A binder for this site has to cover a patch of leucine, alanine and phenylalanine side chains on helices, while accommodating the lysines, asparagine and histidine that share the surface. The target is 4a-hydroxytetrahydrobiopterin dehydratase from Hyphomicrobiales, and the starting design is a 90-residue minibinder that meets it with two helices.

Target sequence: MAETRHFSDHDATAEAKTRLPQWHVEDGYLCRSYKTKNFAKSLLAANAIGHFAEAADHHPDLTVKYGKLDVALRTHDVDSLTEKDFALAEKIEGLMG

Starting design: NPLSPEEQRKKDTRLALLADFAFGAAKAQFLAQNGMKAPIDFDVVYPMARNIFRMALDIMGVPATEEEVQRFFDEGNREFIERELALARQ

The predicted pose of the binder on its target:
């Protein structure tokens, strides 16, 4: 059964403008970059996001850099953005925003 | 000036998310040390989670008063957190 709403790229872009104005859709991914000022913050944030991802059973691509954390979300099993991507992005924004 | 209601809500959300992470990390550490099927010992996990939470606040640059830290780790909240960890273990 379908567990969640699927979004076209146009619909996802409109959804992000409303729910997550600092996020954007790029190449079918819901994306955000955070300036973290050092590696310790990037790594701790990634660990916290990993904890949230395990609890949601939905996992982002994370790139941990000195002073920067990049987040990209997509629901790969349906090759689309879904409500799961937006819900997790909102939790990440609550942590980082 | 005190925080606006919106600013306070954002801070409370960030504190709650960091506390949730801290309890998850402490639980994971306990299980790694004692076995994945070990019954959770909250007398061990609670102080571990509190220490992880304080470290996380420092690293994330989130100021919190002692009263705000205690809100997640006093006796009443311990019962709530123990229920959440027990449910999440299933």
């Amino acid at each position: 059964m379908a567990e969640t709403r699927h979004f076209s790229d146009h619909d996802a872009t409109a959804e992000a403008k409303t729910r997550l104005p600092q996020w954007h859709v790029e190449d079918g991914y819901l994306c955000r970059s955070y300036k973290t000022k050092n590696f310790a913050k990037s790594l701790l944030a990634a660990n916290a996001i990993g904890h949230f991802a395990e609890a949601a059973d939905h996992h982002p691509d994370l790139t941990v850099k000195y002073g920067k954390l990049d987040v990209a979300l997509r629901t790969h099993d349906v090759d689309s953005l879904t409500e799961k991507d937006f819900a997790l992005a909102e939790k990440i924004e609550g942590l980082m925003g | 000036n005190p925080l606006s209601p919106e600013e306070q809500r954002k801070k409370d959300t960030r504190l709650a998310l960091l506390a949730d992470f801290a309890f998850g990390a402490a639980k994971a550490q306990f299980l790694a040390q004692n076995g994945m099927k070990a019954p959770i010992d909250f007398d061990v996990v609670y102080p571990m989670a509190r220490n992880i939470f304080r470290m996380a606040l420092d690293i994330m640059g989130v100021p919190a008063t002692e009263e705000e830290v205690q809100r997640f780790f006093d006796e009443g909240n311990r019962e709530f957190i123990e229920r959440e960890l027990a449910l999440a273990r299933q």

All structures and outcomes here are computational predictions, and none has been confirmed by experiment. Each trial makes substitutions in the parent sequence, meaning the best binder design so far, and is judged against it.

Trial 1, p.Asp20Ile, is predicted to diminish binding sharply. In the parent sequence, Asp20 on helix 1 hydrogen-bonds to the target's His51 through both side chain and backbone. Isoleucine has no polar side-chain group, which may be why the variant cannot be placed reliably on the target.

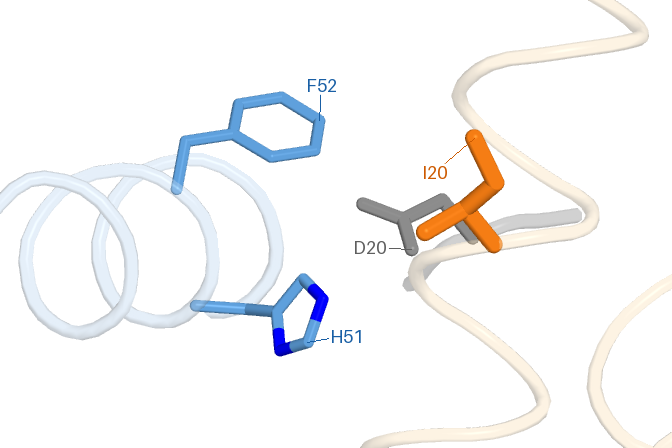
The p.Asp20Ile variant is laid onto the parent's pose, with the old side chain gray, the new one orange, and target residues His51 and Phe52 blue. Throughout, dashed lines are the polar contacts of just the one model drawn; the text goes by what most predictions agree on, which may be fewer bonds.

Trial 2, p.Asp12Glu, is predicted to be neutral. Neither acid makes a lasting contact with the target from this helix 1 position, so the extra methylene probably has little to act on. Asp12 stays.

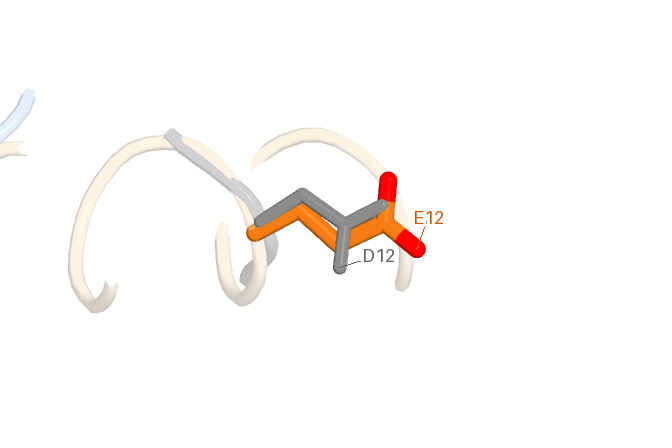
The p.Asp12Glu substitution is shown, with no target residue near enough to draw.

In trial 3, p.Phe21Leu/p.Ile59Trp/p.Met60Asp, computed binding goes far down. The binder's Phe21 lies against target residues Asn47, Ala48 and His51. On helix 2, Ile59 covers the target's Ala40, Lys41 and Leu44, and Met60 reaches its Lys41, Leu44, Ala45, Leu95 and Met96. The variant has no dependable binding geometry. A lost ring, added bulk or a charge on nonpolar surface could each be responsible.

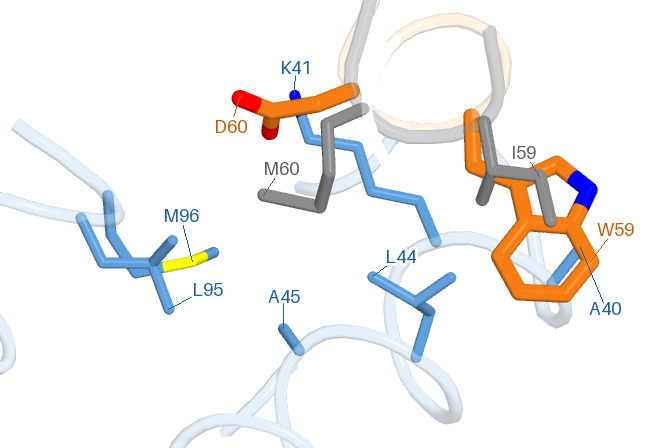
Overlaid on the parent's pose, p.Ile59Trp/p.Met60Asp appears with target residues Ala40, Lys41, Leu44, Ala45, Leu95 and Met96.

Trial 4, p.Leu17Ser/p.Phe21Arg/p.Met55Ile, gives a much poorer predicted binder. Leu17 on helix 1 nestles among the target's Phe52, Lys91, Gly94 and Leu95, whereas Met55 on helix 2 only grazes its Leu44. Exchanging Leu17 and Phe21 for a small polar residue and a charged one plausibly dismantles the hydrophobic center, but the effects are inseparable and the variant's placement is uncertain.

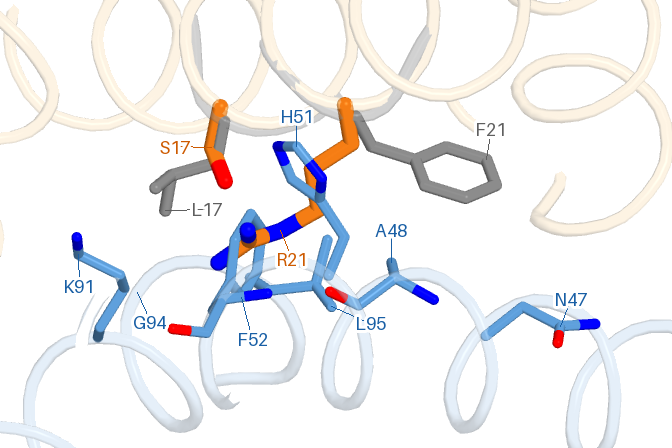
Overlaid on the parent's pose, p.Leu17Ser/p.Phe21Arg appears with target residues including Asn47, His51, Phe52 and Leu95.

Trial 5, p.Asp20Glu, is predicted to boost binding. Position 20 gives up its hydrogen bonds to the target's His51, and instead rests on Phe52 and forms a salt bridge with Lys91. The extra methylene appears to bring the carboxylate within reach of that lysine. Elsewhere, binder Thr13 gains contact with target Gly94 and binder Phe21 with target Phe52, while Met60 loses the target's Ala45. Glu20 is carried forward.

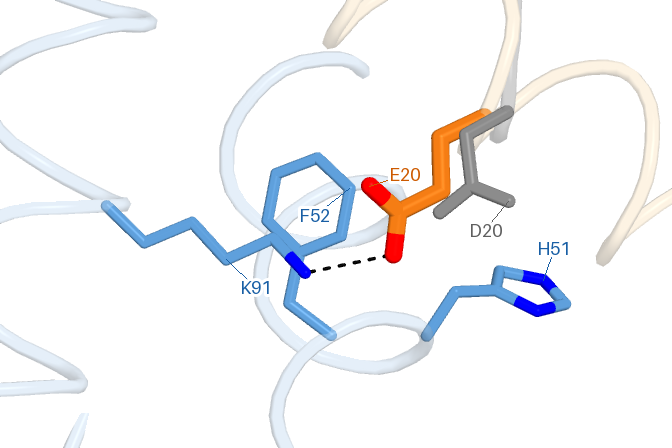
The p.Asp20Glu substitution is shown with target residues His51, Phe52 and Lys91.

Trial 6, p.Phe21Tyr/p.Ala56Leu, greatly underperforms in silico. The parent's Phe21 is surrounded by target residues Leu44, Asn47, Ala48, His51 and Phe52, and Ala56 on helix 2 sits against that same Leu44. Both substitutions add bulk, and tyrosine adds a hydroxyl that is costly to bury. Either could explain why no reliable complex emerges.

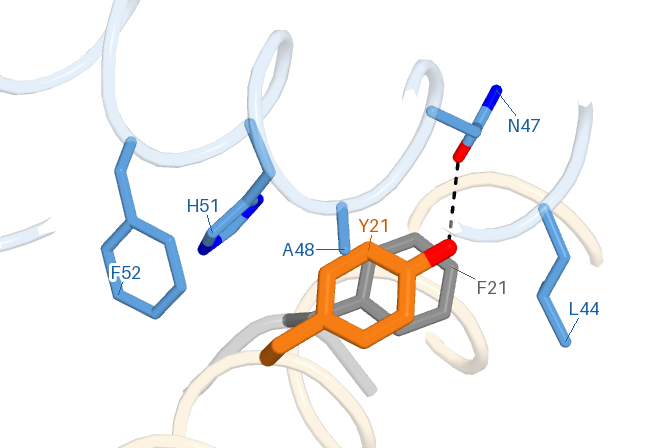
The p.Phe21Tyr substitution is shown with target residues Leu44, Asn47, Ala48, His51 and Phe52.

Trial 7, p.Leu17Val/p.Met60Glu, is predicted to be strongly deleterious. Valine shortens the side chain that reaches the target's Phe52 and Leu95, and glutamate puts a charge where methionine covers its Lys41, Leu44 and Leu95. The variant cannot be positioned with confidence. As in trial 3, an acid at position 60 is a suspect, though it is not tested alone.

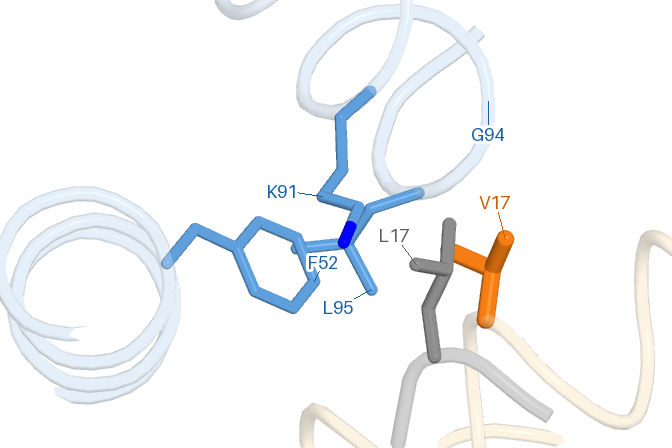
The p.Leu17Val substitution is shown with target residues Phe52, Lys91, Gly94 and Leu95.

With p.Glu20Tyr in trial 8, computed binding drops steeply. Tyrosine could in principle lie against the target's Phe52, but it cannot replace the salt bridge to Lys91, and no trustworthy arrangement is found. Together with trial 1, this suggests that position 20 needs a carboxylate more than hydrophobic surface.

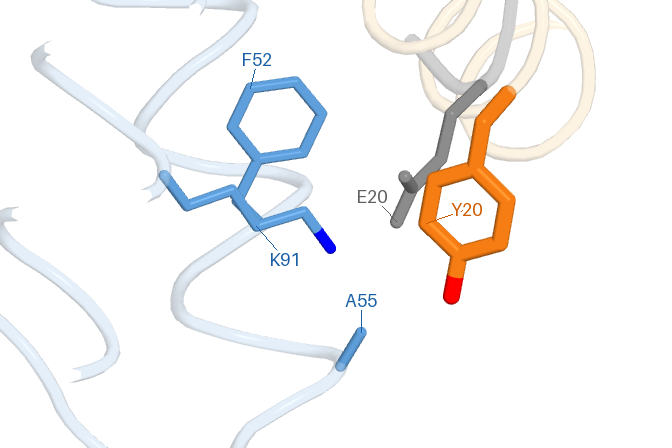
Overlaid on the parent's pose, p.Glu20Tyr appears with target residues Phe52, Ala55 and Lys91.

Trial 9, p.Ala28Gln/p.Val44Glu, outperforms the parent sequence in silico. Ala28 on helix 1 only brushes the target's His51, whereas the longer glutamine hydrogen-bonds to it. Binder position 44, on helix 2, has no persistent target contact before or after. The new hydrogen bond is an attractive explanation, but the paired substitutions leave the credit unassigned. Both are kept.

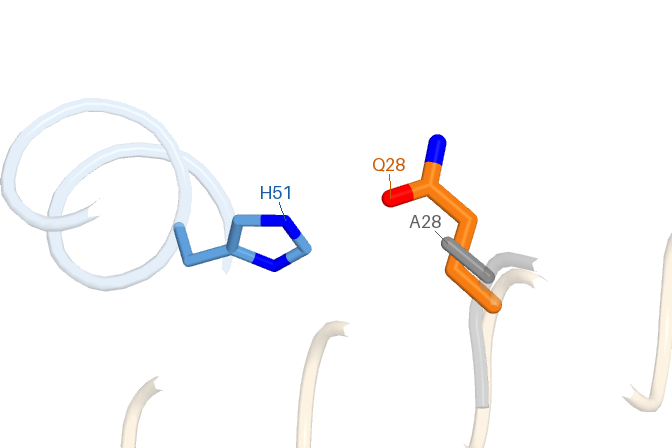
The p.Ala28Gln substitution is shown with the target's His51.

Trial 10, p.Met36Gln/p.Pro47Asn/p.Asn51Pro, is predicted to be beneficial. Binder position 36 lies in a loop, and positions 47 and 51 lie in helix 2. None engages the target steadily in either design, so the contacts do not explain the gain. All three join the parent sequence.

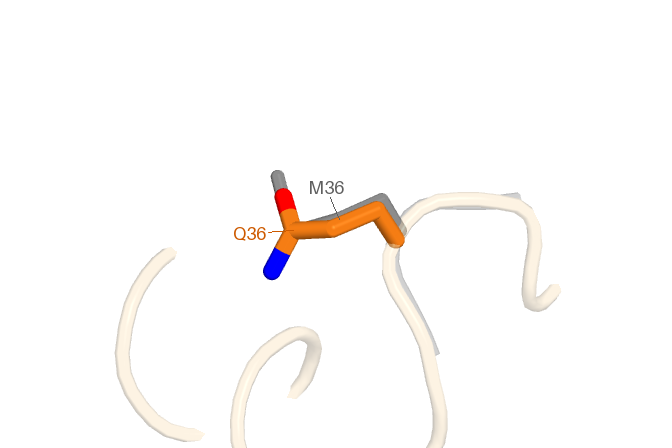
The p.Met36Gln substitution is shown, with no target residue within drawing range.

Trial 11, p.Leu18Met, yields a poorer predicted binder. Leu18 on helix 1 presses against the target's Leu95, which methionine only skims. Branched leucine seems to fit here better than a flexible, unbranched chain, and a contact gained between binder Met60 and target Met96 does not make up the difference.

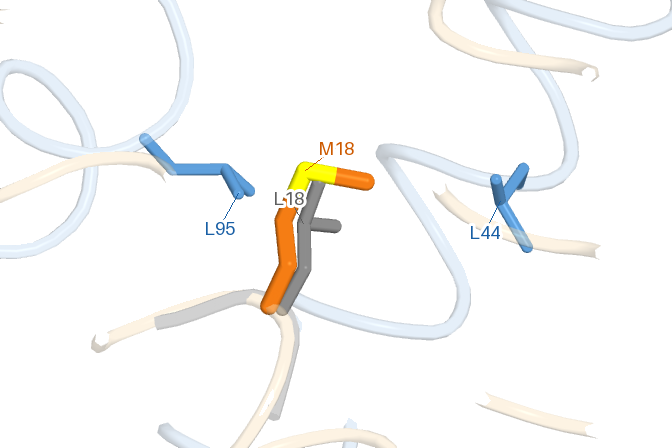
The p.Leu18Met substitution is shown with target residues Leu44 and Leu95.

In trial 12, p.Leu17Ala, computed binding goes down. Alanine still touches the target's Phe52 and Leu95 but no longer reaches Lys91 or Gly94. Because the side chain remains nonpolar, this single substitution suggests that leucine's size matters for filling the site.

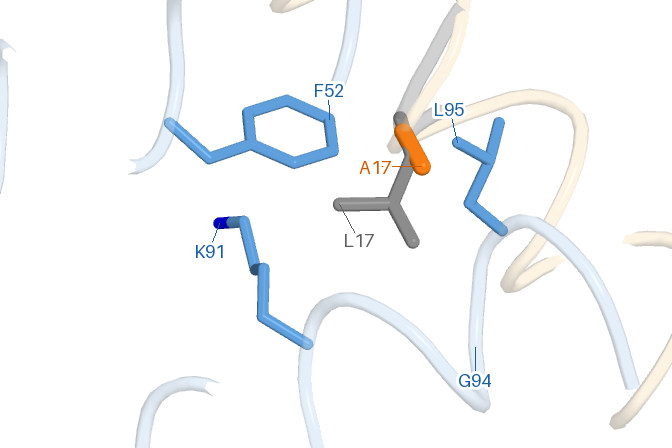
The p.Leu17Ala substitution is shown with target residues Phe52, Lys91, Gly94 and Leu95.

Trial 13, p.Glu20Ile/p.Ala56Glu/p.Ile59Asn, is predicted to diminish binding severely. It removes the acid that pairs with the target's Lys91 and puts polar groups at two helix 2 positions facing its Leu44. The variant has no credible docked position. Mismatched polarity on both helices is a likely cause, though the share of each is unknown.

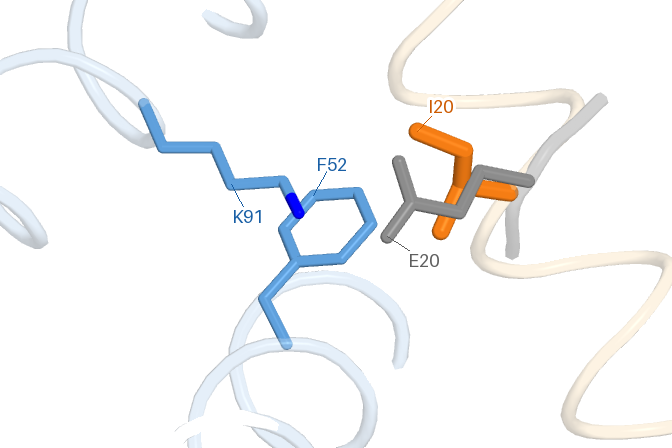
Overlaid on the parent's pose, p.Glu20Ile appears with target residues Phe52 and Lys91.

Trial 14, p.Gly24Glu/p.Ala25Val/p.Ala56Gln, underperforms by a wide margin in silico. In the parent sequence, Gly24 and Ala25 on helix 1 lightly touch the target's His51, as Ala56 does its Leu44. Now Glu24 rests on that histidine and Gln56 on that leucine, while Val25 holds no stable contact. The binder's Glu20 also hydrogen-bonds to target His51 and loses its salt bridge to Lys91. The added contacts may therefore come at the price of a more valuable one.

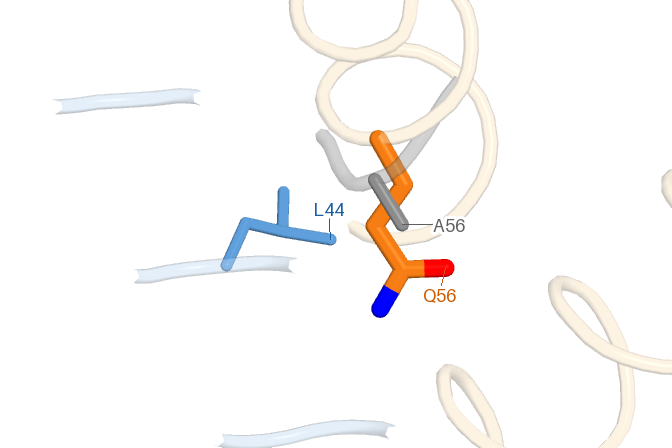
The p.Ala56Gln substitution is shown with the target's Leu44.

Trial 15, p.Ala25Asn/p.Gln28Leu, is predicted to be deleterious. The binder's Asn25 makes only glancing contact with target Asn47 and His51. Leu28 still lies against that histidine but cannot form glutamine's hydrogen bond. This agrees with a useful polar contact at position 28, although Asn25 could also contribute to the loss.

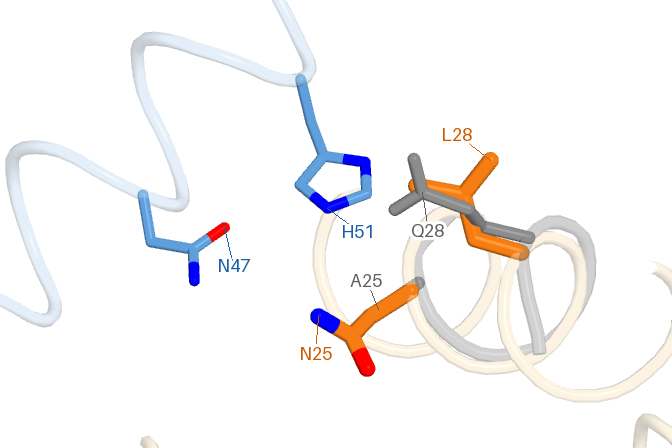
The p.Ala25Asn/p.Gln28Leu substitutions are shown with target residues Asn47 and His51.

Trial 16, p.Leu17Gln/p.Met55Trp, produces a far poorer predicted binder. Gln17 keeps leucine's target neighbors and adds a hydrogen bond to the backbone of Lys91, while Trp55 settles against the target's Leu44, which methionine hardly reaches. The contacts alone do not account for the loss. Burying a polar amide or accommodating a bulky indole may cost more than it returns.

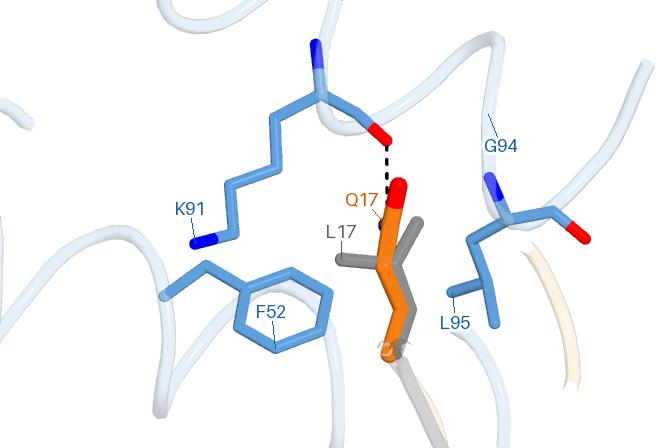
The p.Leu17Gln substitution is shown with target residues Phe52, Lys91, Gly94 and Leu95.

The best design overall comes from trial 10 and carries p.Asp20Glu/p.Ala28Gln/p.Met36Gln/p.Val44Glu/p.Pro47Asn/p.Asn51Pro. It far outperforms the starting design in silico, and its interface is predicted with confidence.

Final design: NPLSPEEQRKKDTRLALLAEFAFGAAKQQFLAQNGQKAPIDFDEVYNMARPIFRMALDIMGVPATEEEVQRFFDEGNREFIERELALARQ

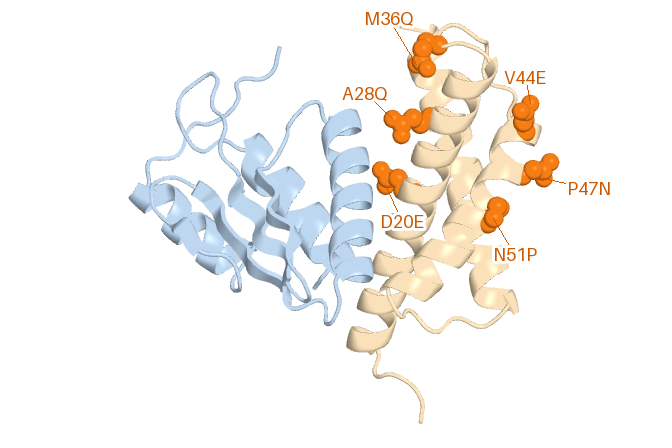
The whole final complex is shown with the target pale blue, the binder pale orange, and side chains that differ from the start as orange spheres.

For this target, the predictions favor a hydrophobic center with well-placed polar partners around it. On binder helix 1, that means Leu17 against the target's Phe52 and Leu95, Leu18 on the same Leu95, and Phe21 spanning the target surface from Leu44 to Phe52. On helix 2, nonpolar Ile59 and Met60 cover the region around the target's Lys41 and Leu44. The evidence for binder positions 21, 59 and 60 comes only from combined substitutions.

Among the polar contacts, the clearest preference is for glutamate at position 20, long enough to pair with the target's Lys91. Glutamine at position 28 appears to suit the target's His51. The binder's Thr13 touches target Gly94 and its Arg14 hydrogen-bonds to the target backbone at Leu95 and Gly97, though neither is varied. The predictions disfavor replacing the acid at position 20 with a hydrophobic or aromatic residue, shrinking Leu17, and exchanging Leu18 for methionine. Less directly, they argue against polar or charged groups in the hydrophobic center and against larger side chains at binder positions 24, 25 and 56.